# Fitting a minibinder to TnpV

The binder in this study covers a largely helical surface of the TnpV protein from Micromonosporaceae, where aromatic and aliphatic side chains lie among glutamines and many glutamates. It is an 84-residue minibinder that meets this surface mainly through helices 1 and 4.

Target sequence: MNQYGSQAKRYWQKNLPRQYGQIEDPVAFFGEMGEAMAEQIDELSRQIAGPDQPGEGYLGKLGRLQMARVEAETEVMRELLPQPEDAQQVEGDPAA

Starting binder: MDKKKKDEIIEILYEILEEIVATFAKENPSALELIEFLKKNRGSSIEEIKEELKKMMKRKSRKDRFMGVMAHIMIKLLDKIEKE

This is the structural model for those sequences.
């Protein structure tokens, strides 16, 4: 199980316990989820990074690639680690 | 494992996946599409289900990312059921 699958598994165990408890084989489920996430992060990273830029120095390129990776990880994680309904209620809904 | 037992296991998988996917539906419209897929394809063969899931994975919209991950998982789980 890769880092993304492990992170998703811990997140669901803690924040989505009902959904986690319905999974018959969590190791297999989150193992496959982690593989799919890694593939999507790699693809999205390339899309966000874009082509090499003229006049870009070594540090400029490194920064762009690092930002693209972080952005891709954030985006994919957000879709697979959703806020439970209870967490959405915490964002100040009762103060309306 | 005979066909009748496999069909029963697939129905249980559908019920579990519908509940899991419904959790995502409020923030992710592709979760609703996957739920509709599960309902539409009840009783379909494993091969037919896998072909439709592969079509869903080929969609490259940003809105389809959750669906792509779940379709990947479903295909792998169906492969295990088919081999058993």
């Amino acid at each position: 199980m890769n880092q993304y699958g492990s992170q998703a598994k811990r997140y669901w165990q803690k924040n989505l316990p009902r959904q986690y408890g319905q999974i018959e084989d969590p190791v297999a489920f989150f193992g496959e989820m982690g593989e799919a996430m890694a593939e999507q992060i790699d693809e999205l990273s390339r899309q966000i990074a874009g082509p090499d830029q003229p006049g870009e120095g070594y540090l400029g390129k490194l920064g762009r690639l690092q930002m693209a990776r972080v952005e891709a990880e954030t985006e994919v994680m957000r879709e697979l680690l959703p806020q439970p309904e209870d967490a959405q209620q915490v964002e100040g809904d009762p103060a309306a | 494992m005979d066909k009748k037992k496999k069909d029963e296991i697939i129905e249980i998988l559908y019920e579990i996946l519908e509940e899991i996917v419904a959790t995502f539906a409020k923030e992710n419209p592709s979760a609703l599409e996957l739920i509709e897929f599960l309902k539409k394809n009840r009783g379909s063969s494993i091969e037919e289900i896998k072909e439709e899931l592969k079509k869903m994975m080929k969609r490259k919209s940003r809105k389809d990312r959750f669906m792509g991950v779940m379709a990947h998982i479903m295909i792998k789980l169906l492969d295990k059921i088919e081999k058993e």

All structures and mutation effects here come from computation, and none has been measured in the lab. Each variant is built on the working design, the best so far, and compared with it. Its mutations carry forward only if it does better.

## Helix 1 and the loops

What happens with I16→K in helix 1, together with the loop mutations E27→F and R62→L?

Prediction: Binding is expected to stay about the same. K16 lies against target Q22 as isoleucine did. F27 turns a glancing contact with target P82 into a closer one, and L62 trades a brush with target E79 for packing against E43 and Q47. The added contacts bring no net benefit, so the starting design stays.

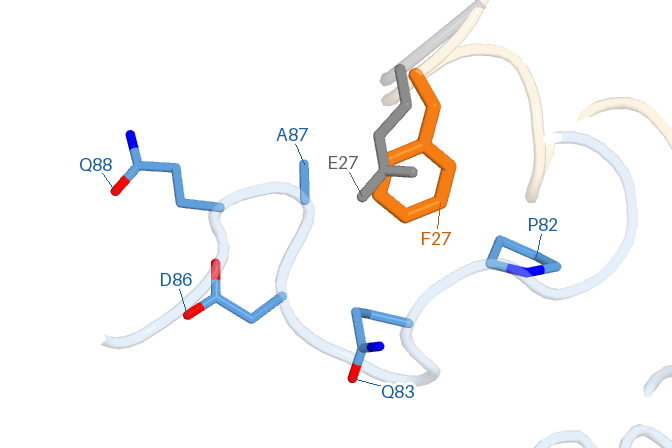
E27→F near target P82 and Q83, with the old side chain in gray, the new one in orange and target residues in blue. Only one of the repeated predictions is pictured each time, with dashes for its possible hydrogen bonds; the text goes by what most predictions agree on, which may be fewer bonds.

How does F24→R in helix 1 fare?

Prediction: This variant is less likely to bind, by the model. F24 nestles among target W12, L80 and P82, a nonpolar group that probably suits a ring better than a charge. The variant cannot be placed reliably, so the arginine's contacts are unknown.

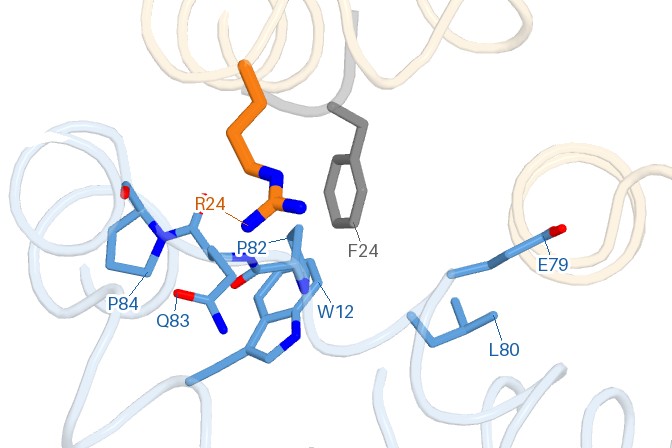
F24→R, overlaid on the working design's pose, near target W12, L80 and P82.

What about its neighbor, with T23→I?

Prediction: The calculation disfavors it. Threonine hydrogen-bonds to target Q19, whereas isoleucine has no hydroxyl and leans on target L16 instead. Binder V69 also loses touch with target M33. The new nonpolar contact apparently does not cover these losses.

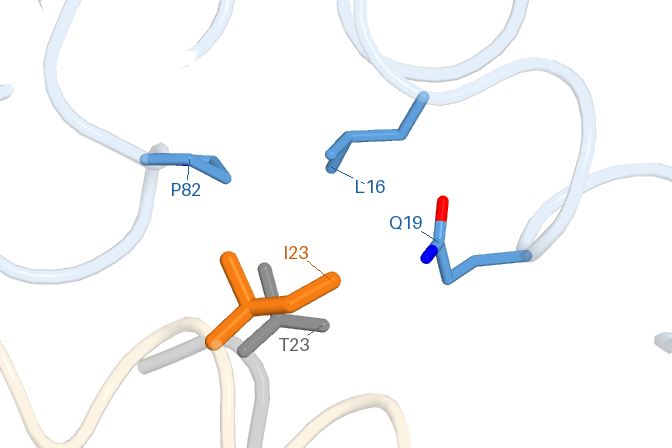
T23→I beside target L16, Q19 and P82.

What does N28→D do in the loop after helix 1?

Prediction: It is expected to reduce affinity. N28 only grazes target E79, and D28 has no lasting partner. Binder E19 and T23 lose their hydrogen bonds to target Q22 and Q19, and F24 parts from target W12. An extra negative charge near an acidic surface may unsettle the adjoining helix.

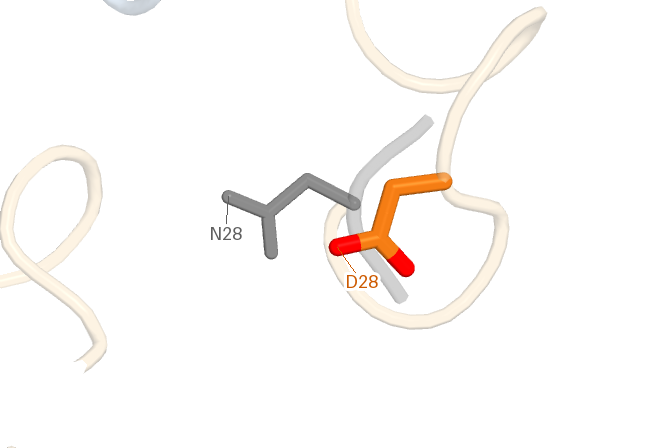
N28→D, with the old binder overlaid on the new pose and no target residue close enough to draw.

## Helix 4 and its partner helix

How do the conservative swaps I16→L in helix 1 and I73→V in helix 4 compare?

Prediction: The model finds binding about equally likely. The smaller V73 still reaches target F29, E32 and M33, while position 16 switches from target Q22 to Q19. Binder V69 gains target M37 as F24 loses target W12. Neither mutation is kept.

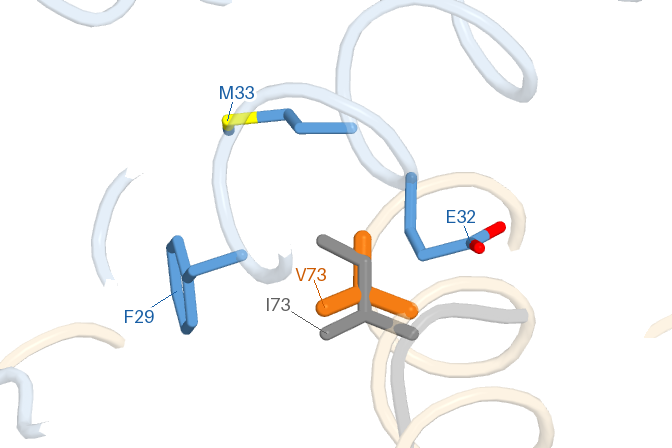
I73→V with target F29, E32 and M33.

What follows from reversing a charge in helix 4 with R65→E?

Prediction: The reversal is predicted to destabilize the complex. R65 lies along target Q40, V76 and E79, with a backbone hydrogen bond involving Q40 and a salt bridge to E79. Glutamate would plausibly turn that attraction into repulsion, though the variant yields no dependable pose to check.

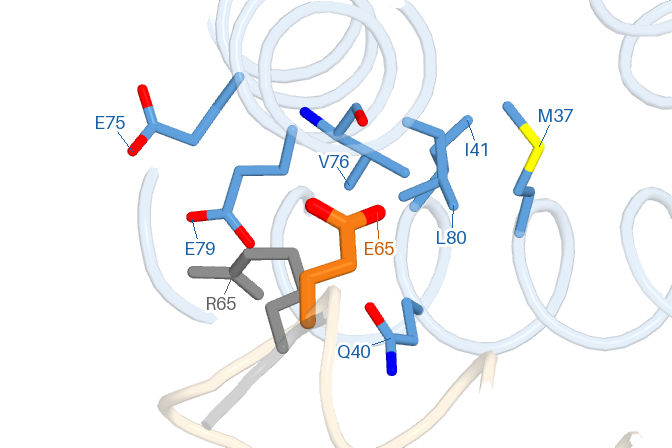
R65→E, overlaid on the working design's pose, near target Q40, E75, V76 and E79.

Further along helix 4, what comes of V69→F with K76→I?

Prediction: Weaker binding is expected. F69 keeps valine's contacts with target M33 and L80 but exchanges A36 for M37, and I76 rests against target E32 as lysine did. The binder shifts, rearranging the contacts of helix 1. Either the added bulk or the lost positive charge could be responsible.

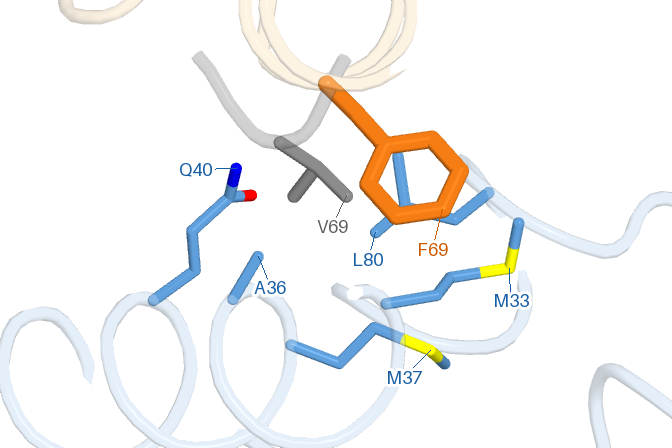
V69→F among target M33, A36, M37 and L80.

## The scaffold and the rim

What is the effect of I49→P in helix 3?

Prediction: The calculation favors it, and P49 enters the working design. Neither residue has a steady contact with the target. Elsewhere, binder V69 moves from target M33 to Q40, and H72 loses its hydrogen bond to target E32. Proline restricts the backbone and might adjust the fold, but the contacts do not explain the gain.

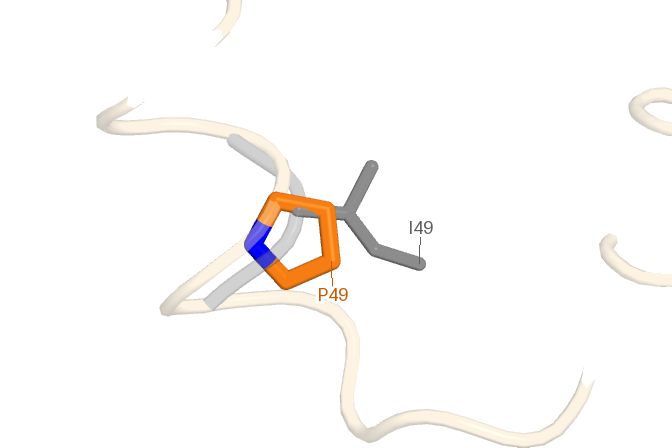
I49→P, with no target residue close enough to draw.

How does a larger ring, F66→W, fare in helix 4?

Prediction: It is predicted to weaken binding. Tryptophan keeps phenylalanine's contact with target L80 and adds a hydrogen bond to the backbone of E79. Over in helix 1, however, binder L17 and I20 lose contact with target F29 and I23, respectively. The bigger ring may cost more in overall fit than its bond returns.

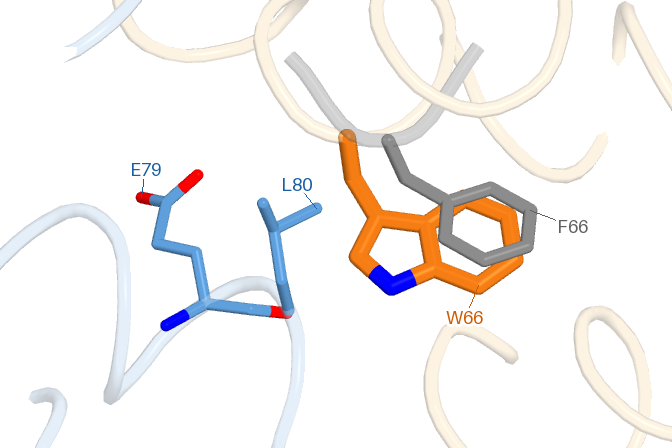
F66→W next to target E79 and L80.

What about I9→K, early in helix 1?

Prediction: This mutation is expected to enhance affinity, and it is kept. I9 has no persistent target contact, while lysine just reaches target E24, so a loose electrostatic attraction may contribute. Among other adjustments, binder H72 regains its hydrogen bond to target E32.

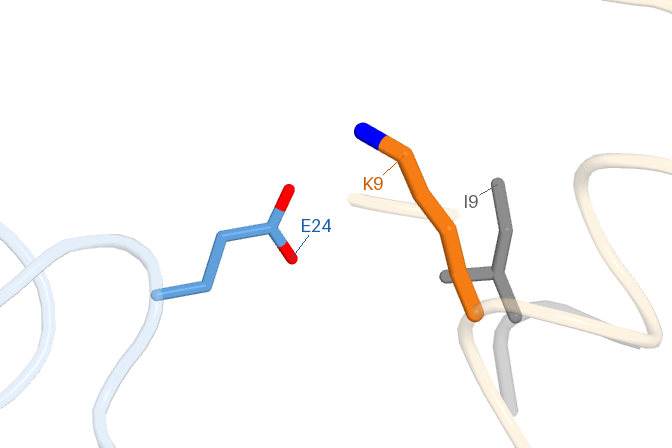
I9→K near target E24.

## The C-terminal half of helix 4

What does I73→V do on its own?

Prediction: Computed affinity is essentially unchanged, so I73 stays. Both side chains touch target F29, E32 and M33, suggesting that the extra carbon is dispensable. Binder L17, V69 and M70 gain packing, while H72 loses its hold on target E32.

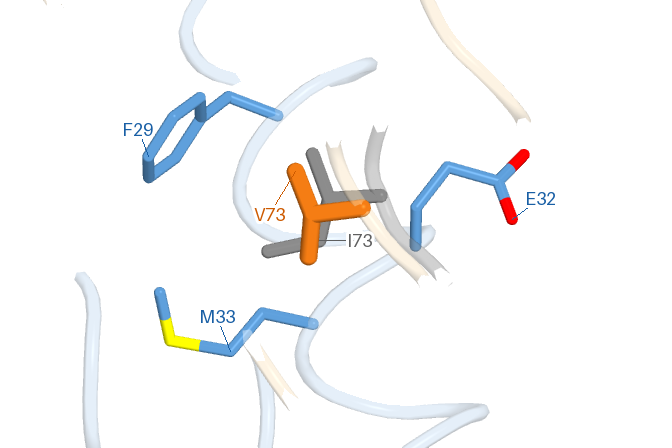
I73→V against target F29, E32 and M33.

And K80→R, near the end of the helix?

Prediction: The calculation shows no clear preference, and K80 remains. Lysine's salt bridge to target D25 gives way to arginine's bridge to E32 and a contact with A28. Binder H72 loses its hydrogen bond to that same E32, so the exchange looks roughly even.

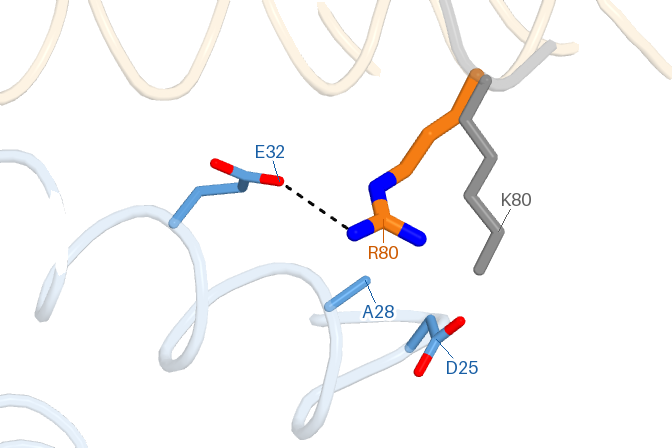
K80→R with target D25, A28 and E32.

What happens when I16→L in helix 1 accompanies H72→Y and M74→V in helix 4?

Prediction: By the model, the trio makes binding less likely. L16 adds target I23 and F29 to its Q22 contact. Y72 moves histidine's hydrogen bond from target E32 to E35, and position 74 has no steady target contact either way. Meanwhile, binder I20 loses target Q19 and I23, and T23 loses its bond to Q19. No single mutation can be blamed.

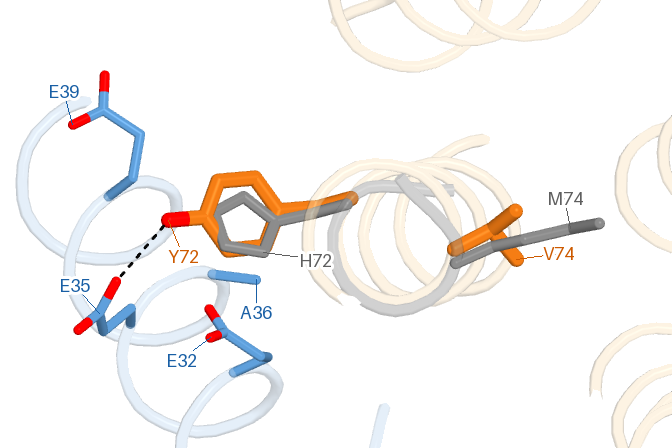
H72→Y and M74→V, with target E32, E35, A36 and E39.

How does I16→Q combine with I73→W and K76→R?

Prediction: Together they are predicted to destabilize the complex. Q16 and W73 form hydrogen bonds to the target backbone at Q22 and F29, where the isoleucines only made packing contacts. R76 goes beyond lysine's contact with target E32 to form salt bridges with E32 and E39. Yet binder I20, F24 and V69 lose target I23, L16 and A36, respectively, and that nonpolar packing may matter more than the new bonds.

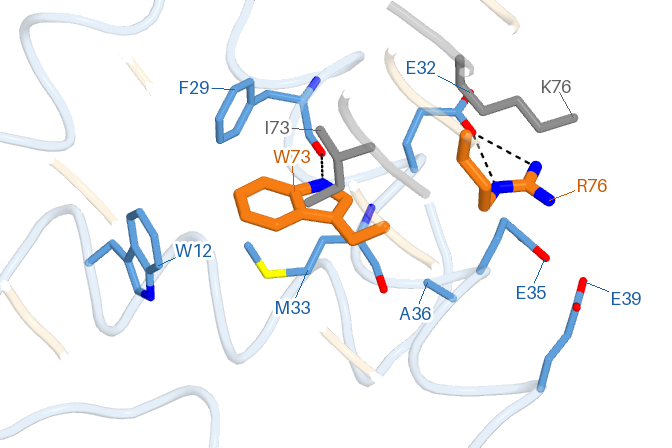
I73→W and K76→R near target F29, E32, M33 and E39.

## Across both contact helices

What results from pairing F24→R in helix 1 with F66→W in helix 4?

Prediction: A large drop in affinity is expected. The binder shifts, and R24 abandons the phenylalanine's site among target W12, L16, L80 and P82. It forms a salt bridge with target E79 but sits close to the like charge of R78. W66 also leaves target L80 for E79. Each mutation was disfavored alone, and together they appear to strip away a hydrophobic anchor.

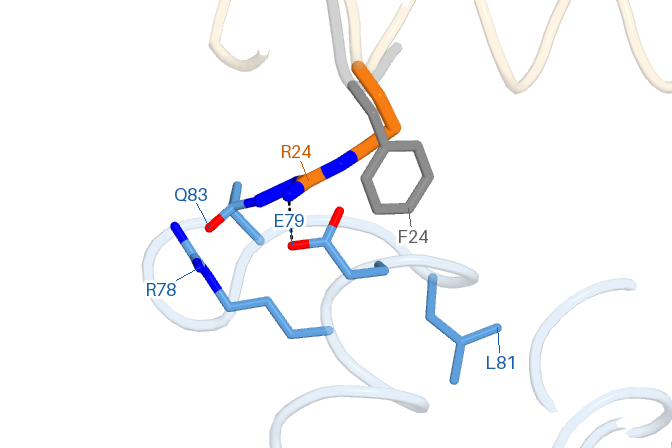
F24→R near target R78 and E79, with the old binder overlaid on the new pose.

What do G68→K, H72→Y and L77→Q do along helix 4?

Prediction: They are predicted to strengthen binding, and all three are kept. Where glycine only skimmed target Q40, K68 forms a salt bridge with E43. Y72 again hydrogen-bonds to target E35 in place of E32. Q77, replacing a leucine that hardly reached target A28 and F29, now supplies a bond to E32. Binder R65 also gains salt bridges to target E75 and E79.

Positive charge and hydrogen-bond donors plausibly suit this row of glutamates. The credit belongs to the set, especially since Y72 also appeared in a disfavored variant.

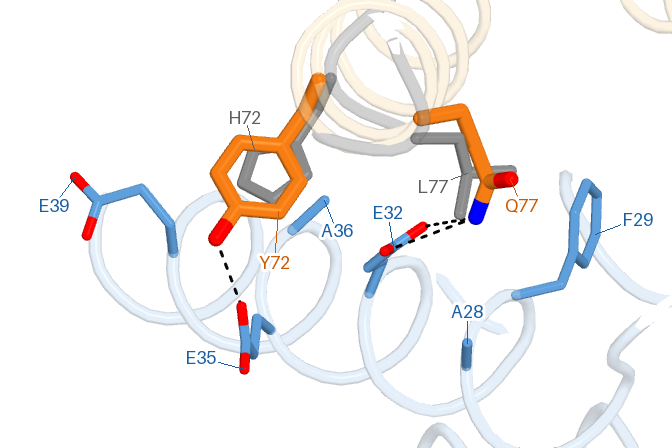
H72→Y and L77→Q with target A28, F29, E32 and E35.

What if I20→V in helix 1 is paired with K80→R in helix 4?

Prediction: The pair is favored by the calculation and joins the working design. V20 keeps target W12 and Q19, gives up I23 and F29, and gains L16. R80 again trades target D25 for A28 and E32. Binder K9 now forms a salt bridge with target E24 and I16 reaches target I23, although E19 and T23 lose hydrogen bonds and F24 loses target W12. The smaller valine may let helix 1 settle differently. K80→R alone was neutral in an earlier design, but I20→V is never tested by itself.

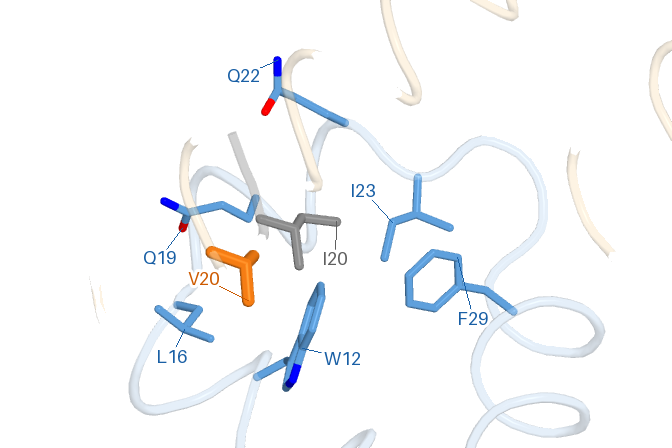
I20→V among target W12, L16, Q19, I23 and F29.

How does F66→W fare in helix 4 of this updated design?

Prediction: It is expected to reduce affinity, so F66 stays. Either ring rests against target L80, and binder F24 even gains contacts with target Y11 and L16. The contacts offer no explanation, but the result agrees with the earlier test of this mutation alone.

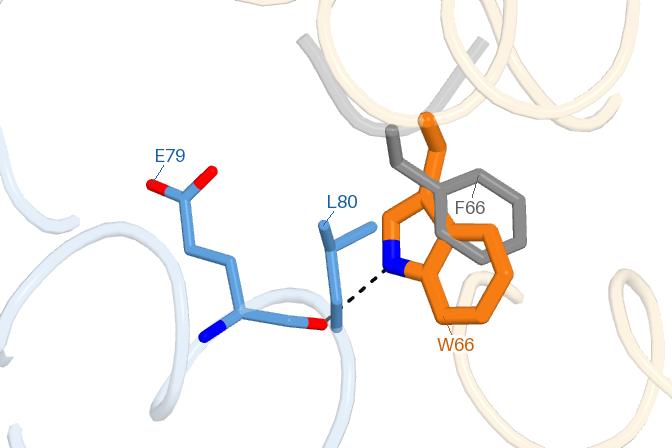
F66→W beside target E79 and L80.

## The whole interface

The best design carries I9→K, I20→V, I49→P, G68→K, H72→Y, L77→Q and K80→R. By the model, it is far more likely to bind than the starting design, and its interface is predicted with confidence.

Final binder: MDKKKKDEKIEILYEILEEVVATFAKENPSALELIEFLKKNRGSSIEEPKEELKKMMKRKSRKDRFMKVMAYIMIKQLDRIEKE

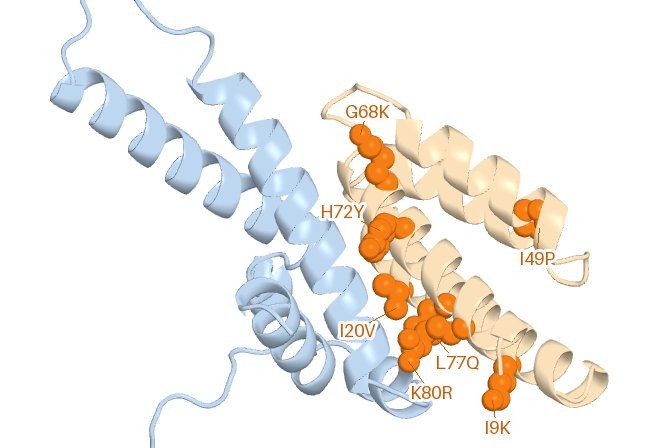
The final complex, with the target in pale blue, the binder in pale orange and side chains that differ from the start as orange spheres.

The predictions favor a nonpolar center with side chains of measured size. Binder F24 and F66 cover target L80, with F24 also reaching P82. I16 and V20 meet the patch around target W12, while V69, M70 and I73 together cover target F29, M33 and A36. Valine serves about as well as isoleucine at position 73.

Around that center, they favor positive charges and hydrogen-bond donors facing the target's glutamates. Binder K9 pairs with target E24, R65 with E75 and E79, K68 with E43, Y72 with E35, and both Q77 and R80 with E32. Binder E19 supplies the opposite charge for target R18. Away from the interface, P49 is favored for reasons that remain unclear.

The calculations argue against arginine at binder position 24, tryptophan at 66, isoleucine at 23 and acidic residues at 28 or 65. Large aromatics at 69 and 73 are suspect too, though they appear only alongside other mutations. Several disfavored variants gain a hydrogen bond or salt bridge, so judge each new contact by what happens to the fit of both helices.